The target is a TFIIB-type zinc ribbon-containing protein from an Altiarchaeales archaeon.

Target sequence, possibly a single domain: MTKEKSFQFCPKCLSKDVSNDPSLESIAGGQLFNKHKCNKCGYSALLFPEMTEEEYEKLKEKIGEK

Starting antibody Fv, numbered sequentially along each chain: VH: QVQLVQSGAEVKKPGSSVKVSCKASGGTISNNLVSWVRQAPGQGLEWMGWILPSFRATNYAQKFQGRVIITADESSNTAYMELNSLKSEDTAVYYCAKDEDDEDGSGKISLGQEFDIWGQGTMVTVSS VL: DIVLTQTPLSLPVSLGDQASISCRSSQSIDDDDGDNYFHWYLQKPGQSPKLLIYKVSNRASGVPDRFSGSGSGTDFTLKISRVEAEDLGVYFCSQAFAFVGPTFGAGTKLELK

Here is the predicted structure of the unmutated complex.
Amino acid sequence: MTKEKSFQFCPKCLSKDVSNDPSLESIAGGQLFNKHKCNKCGYSALLFPEMTEEEYEKLKEKIGEK
Amino acid sequence: QVQLVQSGAEVKKPGSSVKVSCKASGGTISNNLVSWVRQAPGQGLEWMGWILPSFRATNYAQKFQGRVIITADESSNTAYMELNSLKSEDTAVYYCAKDEDDEDGSGKISLGQEFDIWGQGTMVTVSS
Amino acid sequence: DIVLTQTPLSLPVSLGDQASISCRSSQSIDDDDGDNYFHWYLQKPGQSPKLLIYKVSNRASGVPDRFSGSGSGTDFTLKISRVEAEDLGVYFCSQAFAFVGPTFGAGTKLELK
Repeated sequence: MTKEKSFQFCPKCLSKDVSNDPSLESIAGGQLFNKHKCNKCGYSALLFPEMTEEEYEKLKEKIGEK
Repeated sequence: QVQLVQSGAEVKKPGSSVKVSCKASGGTISNNLVSWVRQAPGQGLEWMGWILPSFRATNYAQKFQGRVIITADESSNTAYMELNSLKSEDTAVYYCAKDEDDEDGSGKISLGQEFDIWGQGTMVTVSS
Repeated sequence: DIVLTQTPLSLPVSLGDQASISCRSSQSIDDDDGDNYFHWYLQKPGQSPKLLIYKVSNRASGVPDRFSGSGSGTDFTLKISRVEAEDLGVYFCSQAFAFVGPTFGAGTKLELK
């Protein structure tokens, strides 16, 4: 069965416009890793959360008033 | 209202693992982030990670990446935090915490991460 | 990472004193919508932390009105107008933003002289 694909998104601004950035490097466990970068807001981190499109749309629908 | 009840204290040897449970009652864990926060004796609070159980999404603090695994079982309304390769500096009280659900029961997810609800804490002691 | 610096780390008081605790963030934490996810917690000895103030100035349920929070940008303050014995303990500031993990100040111990 085909599993629905997931994508990473920015935990700060929720943008799906995310890439690996080889100019932003981090070392973990003695290995060099590229950090993820949000192309919209510039947030970078080693890990970004992942969701399927269906989950992401439900998440946006569930984000409440502050 | 929602309560979080954690598993009991544990004494562990260096190099071992611990898995702490956090069971909710009076509400569900599925509607918002469940975070794990630890506190070494006499020290401050340190965020370890969160899980969004209905989406099976997690995020971890970089310090704990590769050693921490946060999971949830929605059918038992329980979240878990597993910490591997324990060291003496992992001796701490481990808390689960979450935002209170919307008062009107809408199931909205808050972006504020104001932790209204805390478990009672689980003391994990790592000594040889 | 946003670092929160609390001052003082220890605050000796007499009952009935006014108390003031400062928390400074390494970056501005206001978002584009003007929301400010800055919070205060009290932890009494042997207890879990309890939410006192959320979103800068809102008192959590059951928190007396002698507690007030204020601030914006990088500078935030918690004030207690008249300290009571039940107010003793360690106060933590906190900030969060969306799904980025929160950070905490190191704590301020409110204790009797």

All structures and binding outcomes described here are computed, not measured.

## Variant 1

Heavy R56K/I109P with light D35T is predicted to bind far more loosely than the starting design, the first reference. No reliable pose emerges. In the reference, heavy Arg56 only grazes target Glu55 and light Asp35 has no steady partner, but heavy Ile109, in CDR-H3, packs against target Lys62 and hydrogen-bonds to it backbone to backbone. Proline lacks an amide hydrogen and restricts the backbone, making it the likeliest of the three culprits.

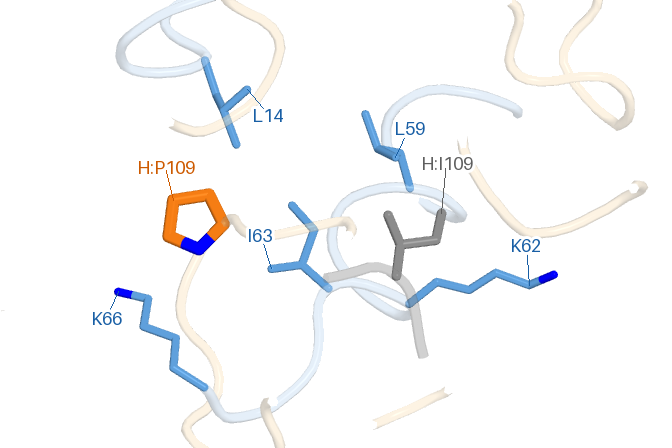
Heavy I109P laid onto the reference pose near target Leu59, Lys62 and Ile63, with the old side chain gray, the new one orange and target residues blue. These views use one predicted model apiece and draw its polar contacts as dashes; the text goes by what most predictions agree on, which may be fewer bonds.

## Variant 2

Set against the reference, heavy I109R is predicted to bind less well. This mutation alone leaves the complex without a dependable pose. Arginine can still form backbone hydrogen bonds, so the side chain evidently matters too: a long, flexible cation may be a poor substitute for compact isoleucine beside target Lys62.

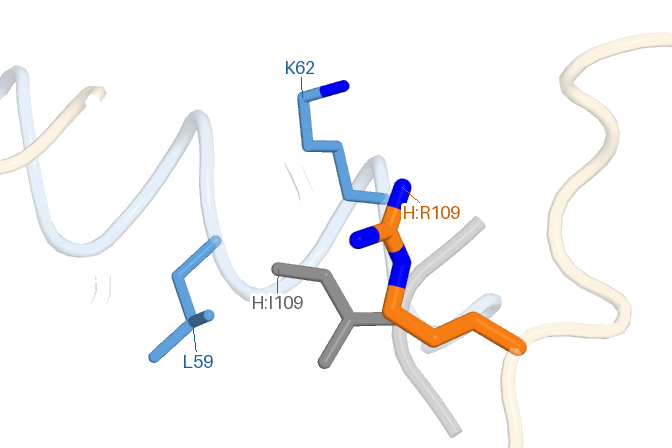
Heavy I109R with target Leu59 and Lys62.

## Variant 3

With heavy W50F, the modelled complex holds about as well as before. Heavy Trp50, in CDR-H2, rests on target Pro49, whereas the smaller phenylalanine makes no lasting contact. That contact therefore seems to contribute little, and the reference keeps tryptophan.

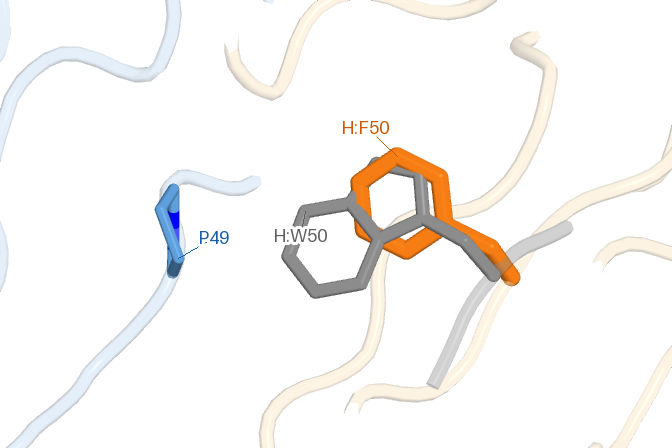
Heavy W50F with target Pro49.

## Variant 4

Heavy F55L/I109L with light F99V is classed as strongly reducing predicted affinity. No credible pose remains. Besides altering heavy Ile109, the variant shrinks two well-connected rings. Heavy Phe55 lies against target Met51 and the helix residues Glu55, Lys58, Leu59 and Lys62. Light Phe99 touches target Pro11, Leu14, Leu59 and Ile63 and forms a backbone hydrogen bond with Pro11. All three replacements are hydrophobic, which suggests that size and shape also count.

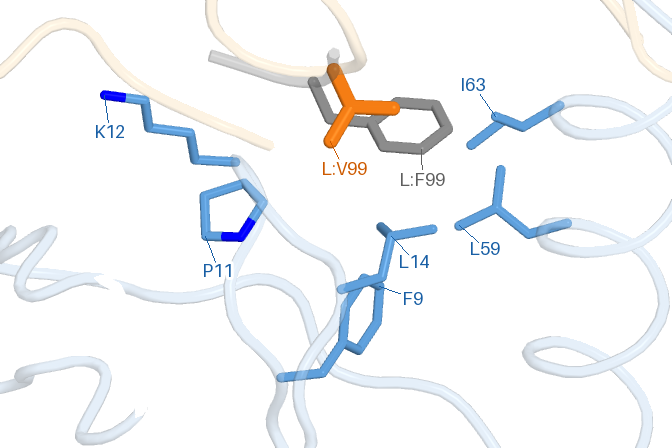
Light F99V with target Phe9, Pro11, Leu14, Leu59 and Ile63.

## Variant 5

Light D32Y/F97E is predicted to bind more tightly than the reference. In CDR-L1, light Asp32 has no steady contact, while tyrosine reaches target Cys13 and Leu14. In CDR-L3, light Glu97 keeps the packing that phenylalanine makes on target Lys12 and adds a salt bridge to it. Both new nonpolar contact and charge pairing could help, though their shares cannot be separated. This variant becomes the reference.

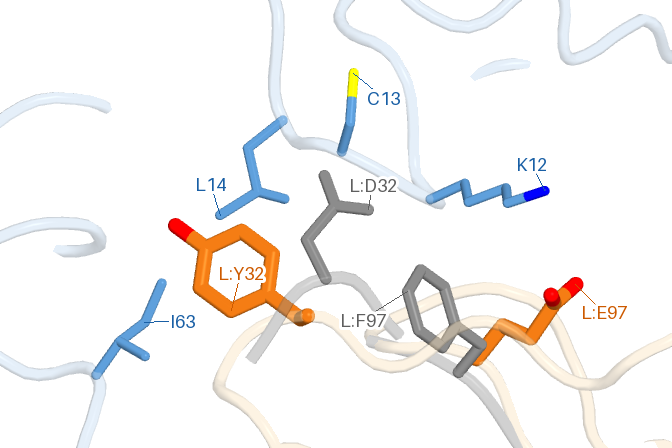
Light D32Y/F97E with target Lys12, Cys13, Leu14 and Ile63, the old binder laid onto the new pose.

## Variant 6

Compared with the reference, heavy D99N/I109N with light E97A is far inferior in predicted binding. The model settles on no clear pose. Acidic groups disappear from heavy Asp99, which lies against target Lys66, and from light Glu97, the partner of target Lys12. Heavy Ile109, whose backbone now bonds to both target Lys62 and Gly64, turns polar. Any of these changes could contribute.

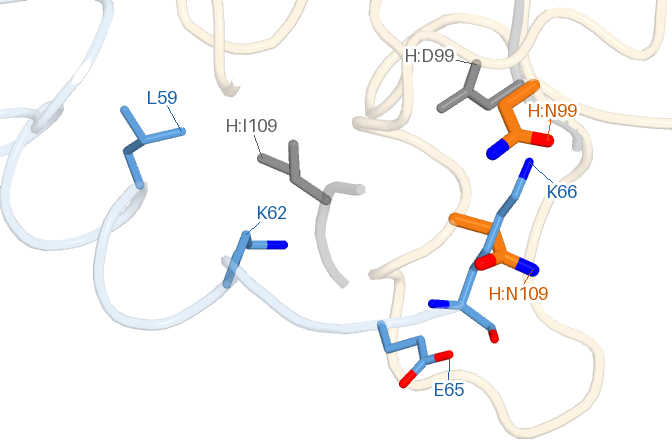
Heavy D99N/I109N laid onto the reference pose near target Lys62, Glu65 and Lys66.

## Variant 7

With heavy N32H and light Y37F/F99L, the predicted complex strengthens. Heavy position 32 and light position 37 make no steady contact before or after. Light Leu99 keeps the backbone bond to target Pro11 and the packing on Pro11 and Leu14, while trading Leu59 for Phe9. Light Tyr32 meanwhile loses target Cys13. Leucine may fit this hydrophobic patch better, but indirect effects of the other mutations cannot be excluded. All three pass into the new reference.

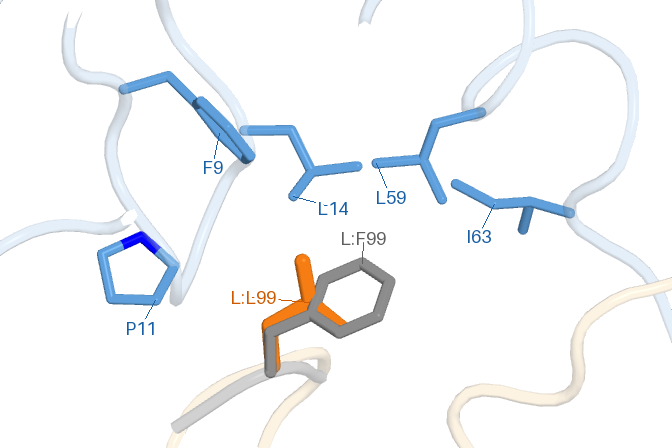
Light F99L with target Phe9, Pro11, Leu14 and Leu59.

## Variant 8

Heavy N31D is classed as neutral for predicted affinity. Heavy Asn31, in CDR-H1, only brushes target Lys62, and aspartate forms a salt bridge with it. The cost of stripping water from the two charges may cancel their attraction. The mutation is not kept.

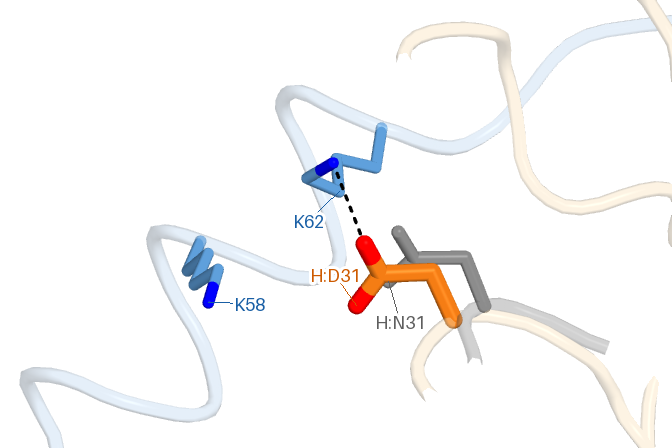
Heavy N31D with target Lys58 and Lys62.

## Variant 9

Light L99V is expected to bind far more loosely than the reference. No trustworthy pose survives this single change. Valine is one carbon shorter than leucine and branches next to the backbone, so it may fail to reach across target Phe9, Pro11 and Leu14, or may strain the backbone bond to Pro11. The same residue could account for much of the loss in variant 4.

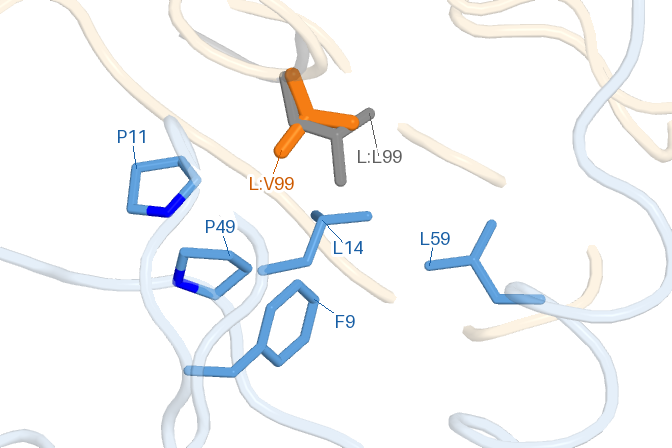
Light L99V with target Phe9, Pro11 and Leu14.

## Variant 10

Against the reference, heavy I109Q with light Y32M shows far weaker computed binding. Heavy Gln109 loses the backbone bonds to target Lys62 and Gly64 and only skims Ile63 and Lys66. Light Met32 gives up tyrosine's packing on target Leu14 and Ile63. Heavy Asn31 gains contact with target Lys62, but heavy Asp102 and Lys108 leave target Lys66 and Gly64, respectively, suggesting that CDR-H3 loosens more widely.

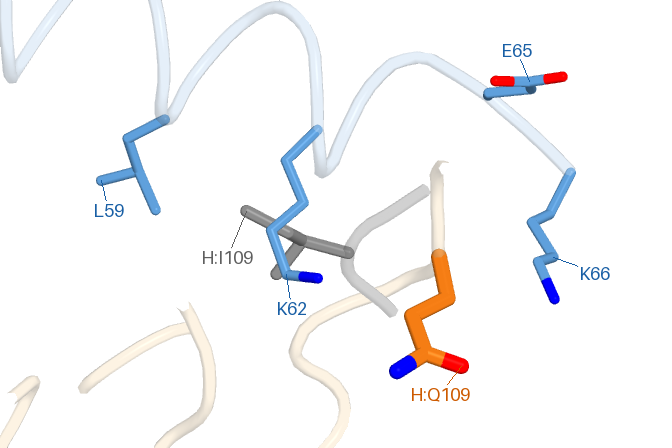
Heavy I109Q with target Lys62, Glu65 and Lys66.

## Variant 11

Owing to heavy A57L, the modelled complex strengthens. Heavy Ala57, in CDR-H2, hardly reaches target Glu50 and Met51, whereas leucine packs against Pro49 and Met51. The longer side chain appears to cover nonpolar surface that alanine leaves open, outweighing the loss of heavy Phe55's contact with target Glu55. This variant becomes the reference.

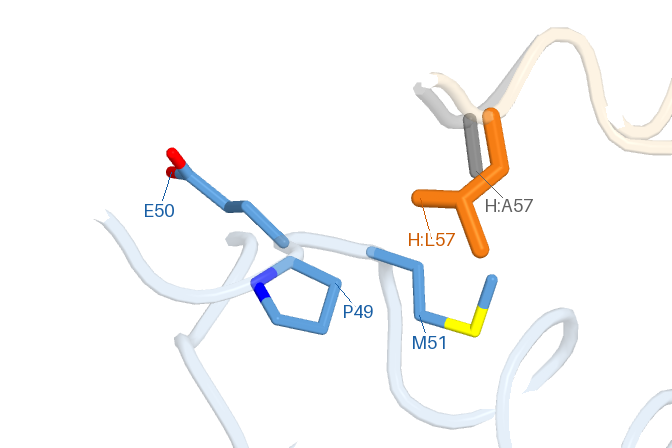
Heavy A57L with target Pro49, Glu50 and Met51.

## Variant 12

Light Y32L is classed as leaving predicted affinity about unchanged. Tyrosine here leans on target Ile63, while leucine settles on Cys13 and Leu14. Elsewhere, heavy Asp116 gains a salt bridge to target Lys66. One nonpolar contact seems able to stand in for another, and the reference retains tyrosine.

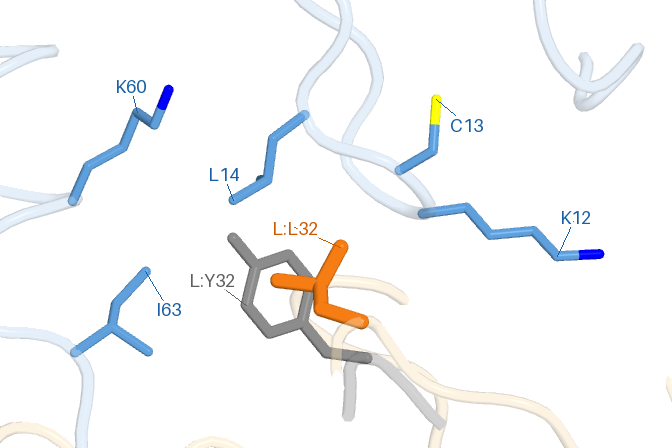
Light Y32L with target Cys13, Leu14 and Ile63.

## Variant 13

Heavy I109N is predicted to be a looser binder than the reference. Asparagine only grazes target Lys62, Ile63 and Gly64, and both backbone hydrogen bonds vanish. New contacts of heavy Asn31 with target Lys62 and heavy Phe55 with target Glu55 do not compensate. Since a side-chain change removes main-chain bonds, isoleucine's branched, nonpolar shape plausibly holds the loop in position to make them.

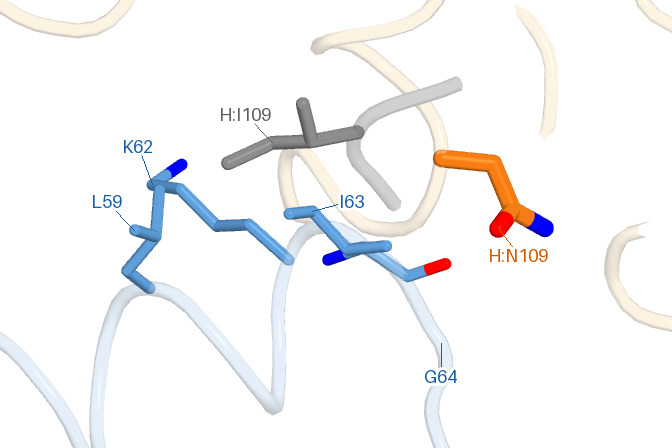
Heavy I109N with target Lys62, Ile63 and Gly64.

## Variant 14

Set beside the reference, light E97L/L99W is predicted to be far inferior. Light Leu97 still touches target Lys12 but cannot form the salt bridge. Light Trp99 keeps its contacts with target Phe9 and Pro11, including the backbone bond, but leaves Leu14 for Pro49 and Leu59. Light Ala98 and Val100 both lose target Lys12, perhaps because the bulky indole displaces CDR-L3. New salt bridges from heavy Glu114 and Asp116 to target Lys66 do not offset these losses.

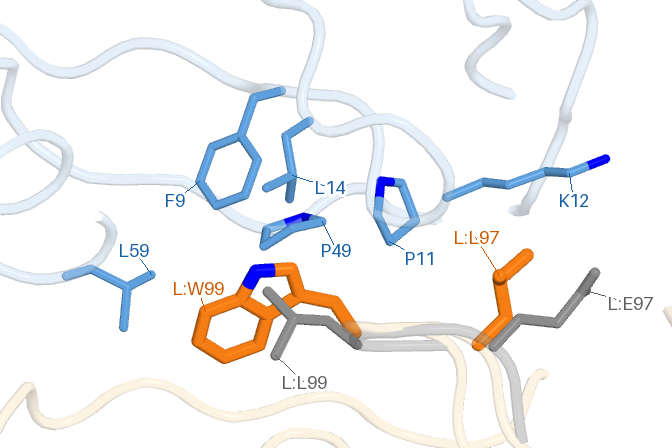
Light E97L/L99W with target Phe9, Pro11, Lys12, Leu14, Pro49 and Leu59.

## Variant 15

With heavy I109K and light K55T/L99R, the predicted complex weakens sharply. No convincing pose is found. Lysine puts a positive charge beside target Lys62, and arginine brings another to the hydrophobic patch of target Phe9, Pro11 and Leu14. Threonine removes the salt bridge between light Lys55, in CDR-L2, and target Glu65. Each is a plausible liability.

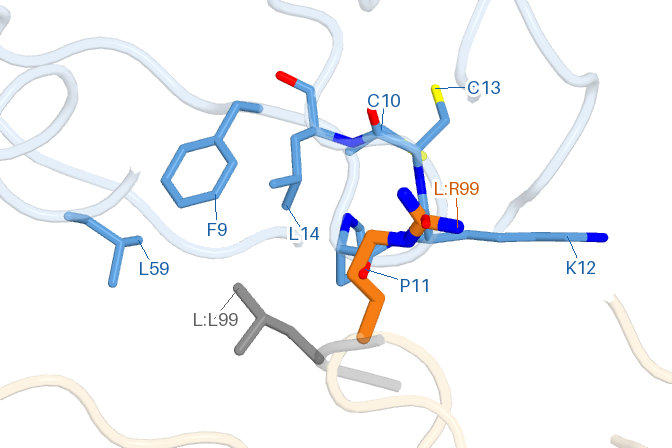
Light L99R laid onto the reference pose near target Phe9, Pro11 and Leu14.

## Variant 16

Heavy E100N/L111S is classed as lowering predicted affinity. In CDR-H3, heavy Glu100 has only marginal contact with target Lys66, and asparagine has no steady contact at all. Heavy Ser111 still touches target Ile63 but offers much less nonpolar surface than leucine. Light Leu99 also exchanges target Phe9 for Ile63. Poorer hydrophobic packing may explain the decline, although the lost negative charge could matter too.

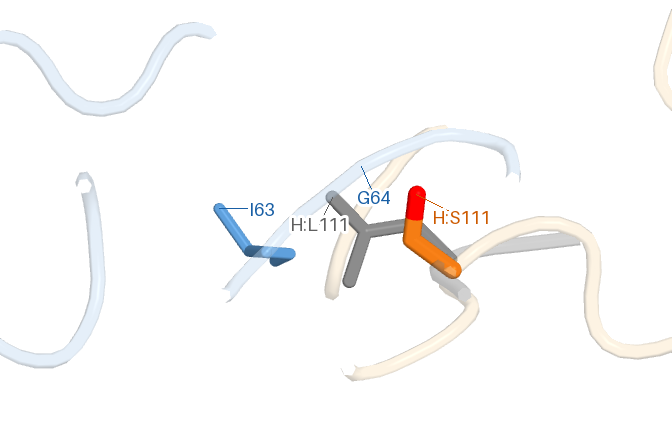
Heavy L111S with target Ile63 and Gly64.

## Variant 17

Heavy I109Y/L111Y with light D33S is expected to bind far more loosely than the reference. The pose shifts: heavy Tyr109 touches target Lys62 without either backbone bond, and heavy Tyr111 moves from target Ile63 to Leu59. Despite a few new contacts elsewhere, heavy Phe55 loses target Lys58 and Leu59, and heavy Leu57 loses target Met51. Light Ser33 removes a negative charge near target Glu65, but any relief seems outweighed by fitting two large rings into CDR-H3.

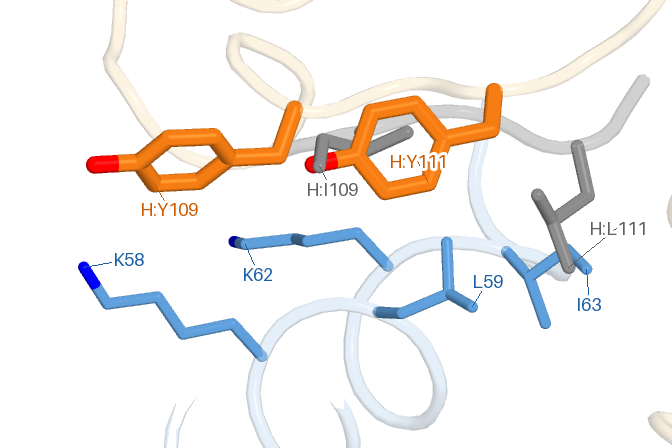
Heavy I109Y/L111Y with target Lys58, Leu59, Lys62 and Ile63, the old binder laid onto the new pose.

## What the target asks of a binder

The best design overall is variant 11, carrying heavy N32H/A57L and light D32Y/Y37F/F97E/F99L. It is predicted to bind far better than the starting design, with moderate confidence in the modelled interface.

Final sequence: VH: QVQLVQSGAEVKKPGSSVKVSCKASGGTISNHLVSWVRQAPGQGLEWMGWILPSFRLTNYAQKFQGRVIITADESSNTAYMELNSLKSEDTAVYYCAKDEDDEDGSGKISLGQEFDIWGQGTMVTVSS VL: DIVLTQTPLSLPVSLGDQASISCRSSQSIDDYDGDNFFHWYLQKPGQSPKLLIYKVSNRASGVPDRFSGSGSGTDFTLKISRVEAEDLGVYFCSQAEALVGPTFGAGTKLELK

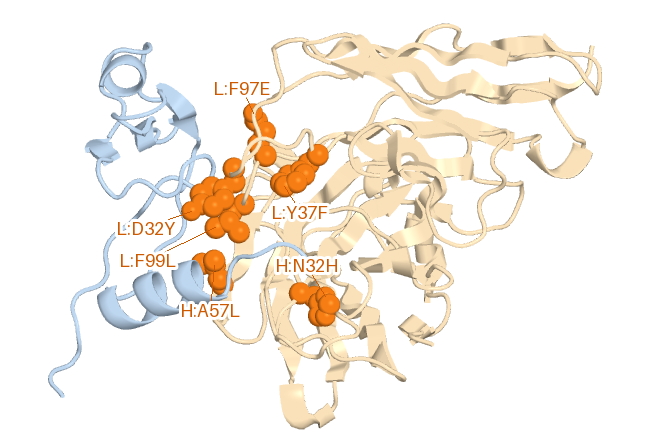
The final complex, with the target pale blue, the binder pale orange and side chains that differ from the start as orange spheres.

The predictions favor closely fitted hydrophobic side chains in three places. Light Leu99 covers target Phe9, Pro11 and Leu14 and bonds to the Pro11 backbone, with light Val100 alongside on target Pro11, Lys12 and Tyr43. Heavy Ile109 bonds to the backbone of target Lys62 and Gly64, while heavy Leu111 covers target Ile63. Heavy Phe55 lies along the target helix, and heavy Leu57 extends the packing over target Pro49 and Met51. Light position 32 accepts either tyrosine or leucine.

Around these contacts, the favored design pairs light Glu97 with target Lys12, heavy Asp99 with target Lys66 and light Lys55 with target Glu65. None of these pairs is tested alone, and an extra salt bridge from heavy position 31 brings no predicted gain.

The predictions argue most clearly against valine at light position 99 and arginine or asparagine at heavy position 109. Tryptophan or arginine at the former, every other replacement at the latter, and serine or tyrosine at heavy position 111 also fare poorly, though only in combination with other mutations. The predictions favor keeping the backbone hydrogen bonds intact and adding nonpolar contact where there is room for it.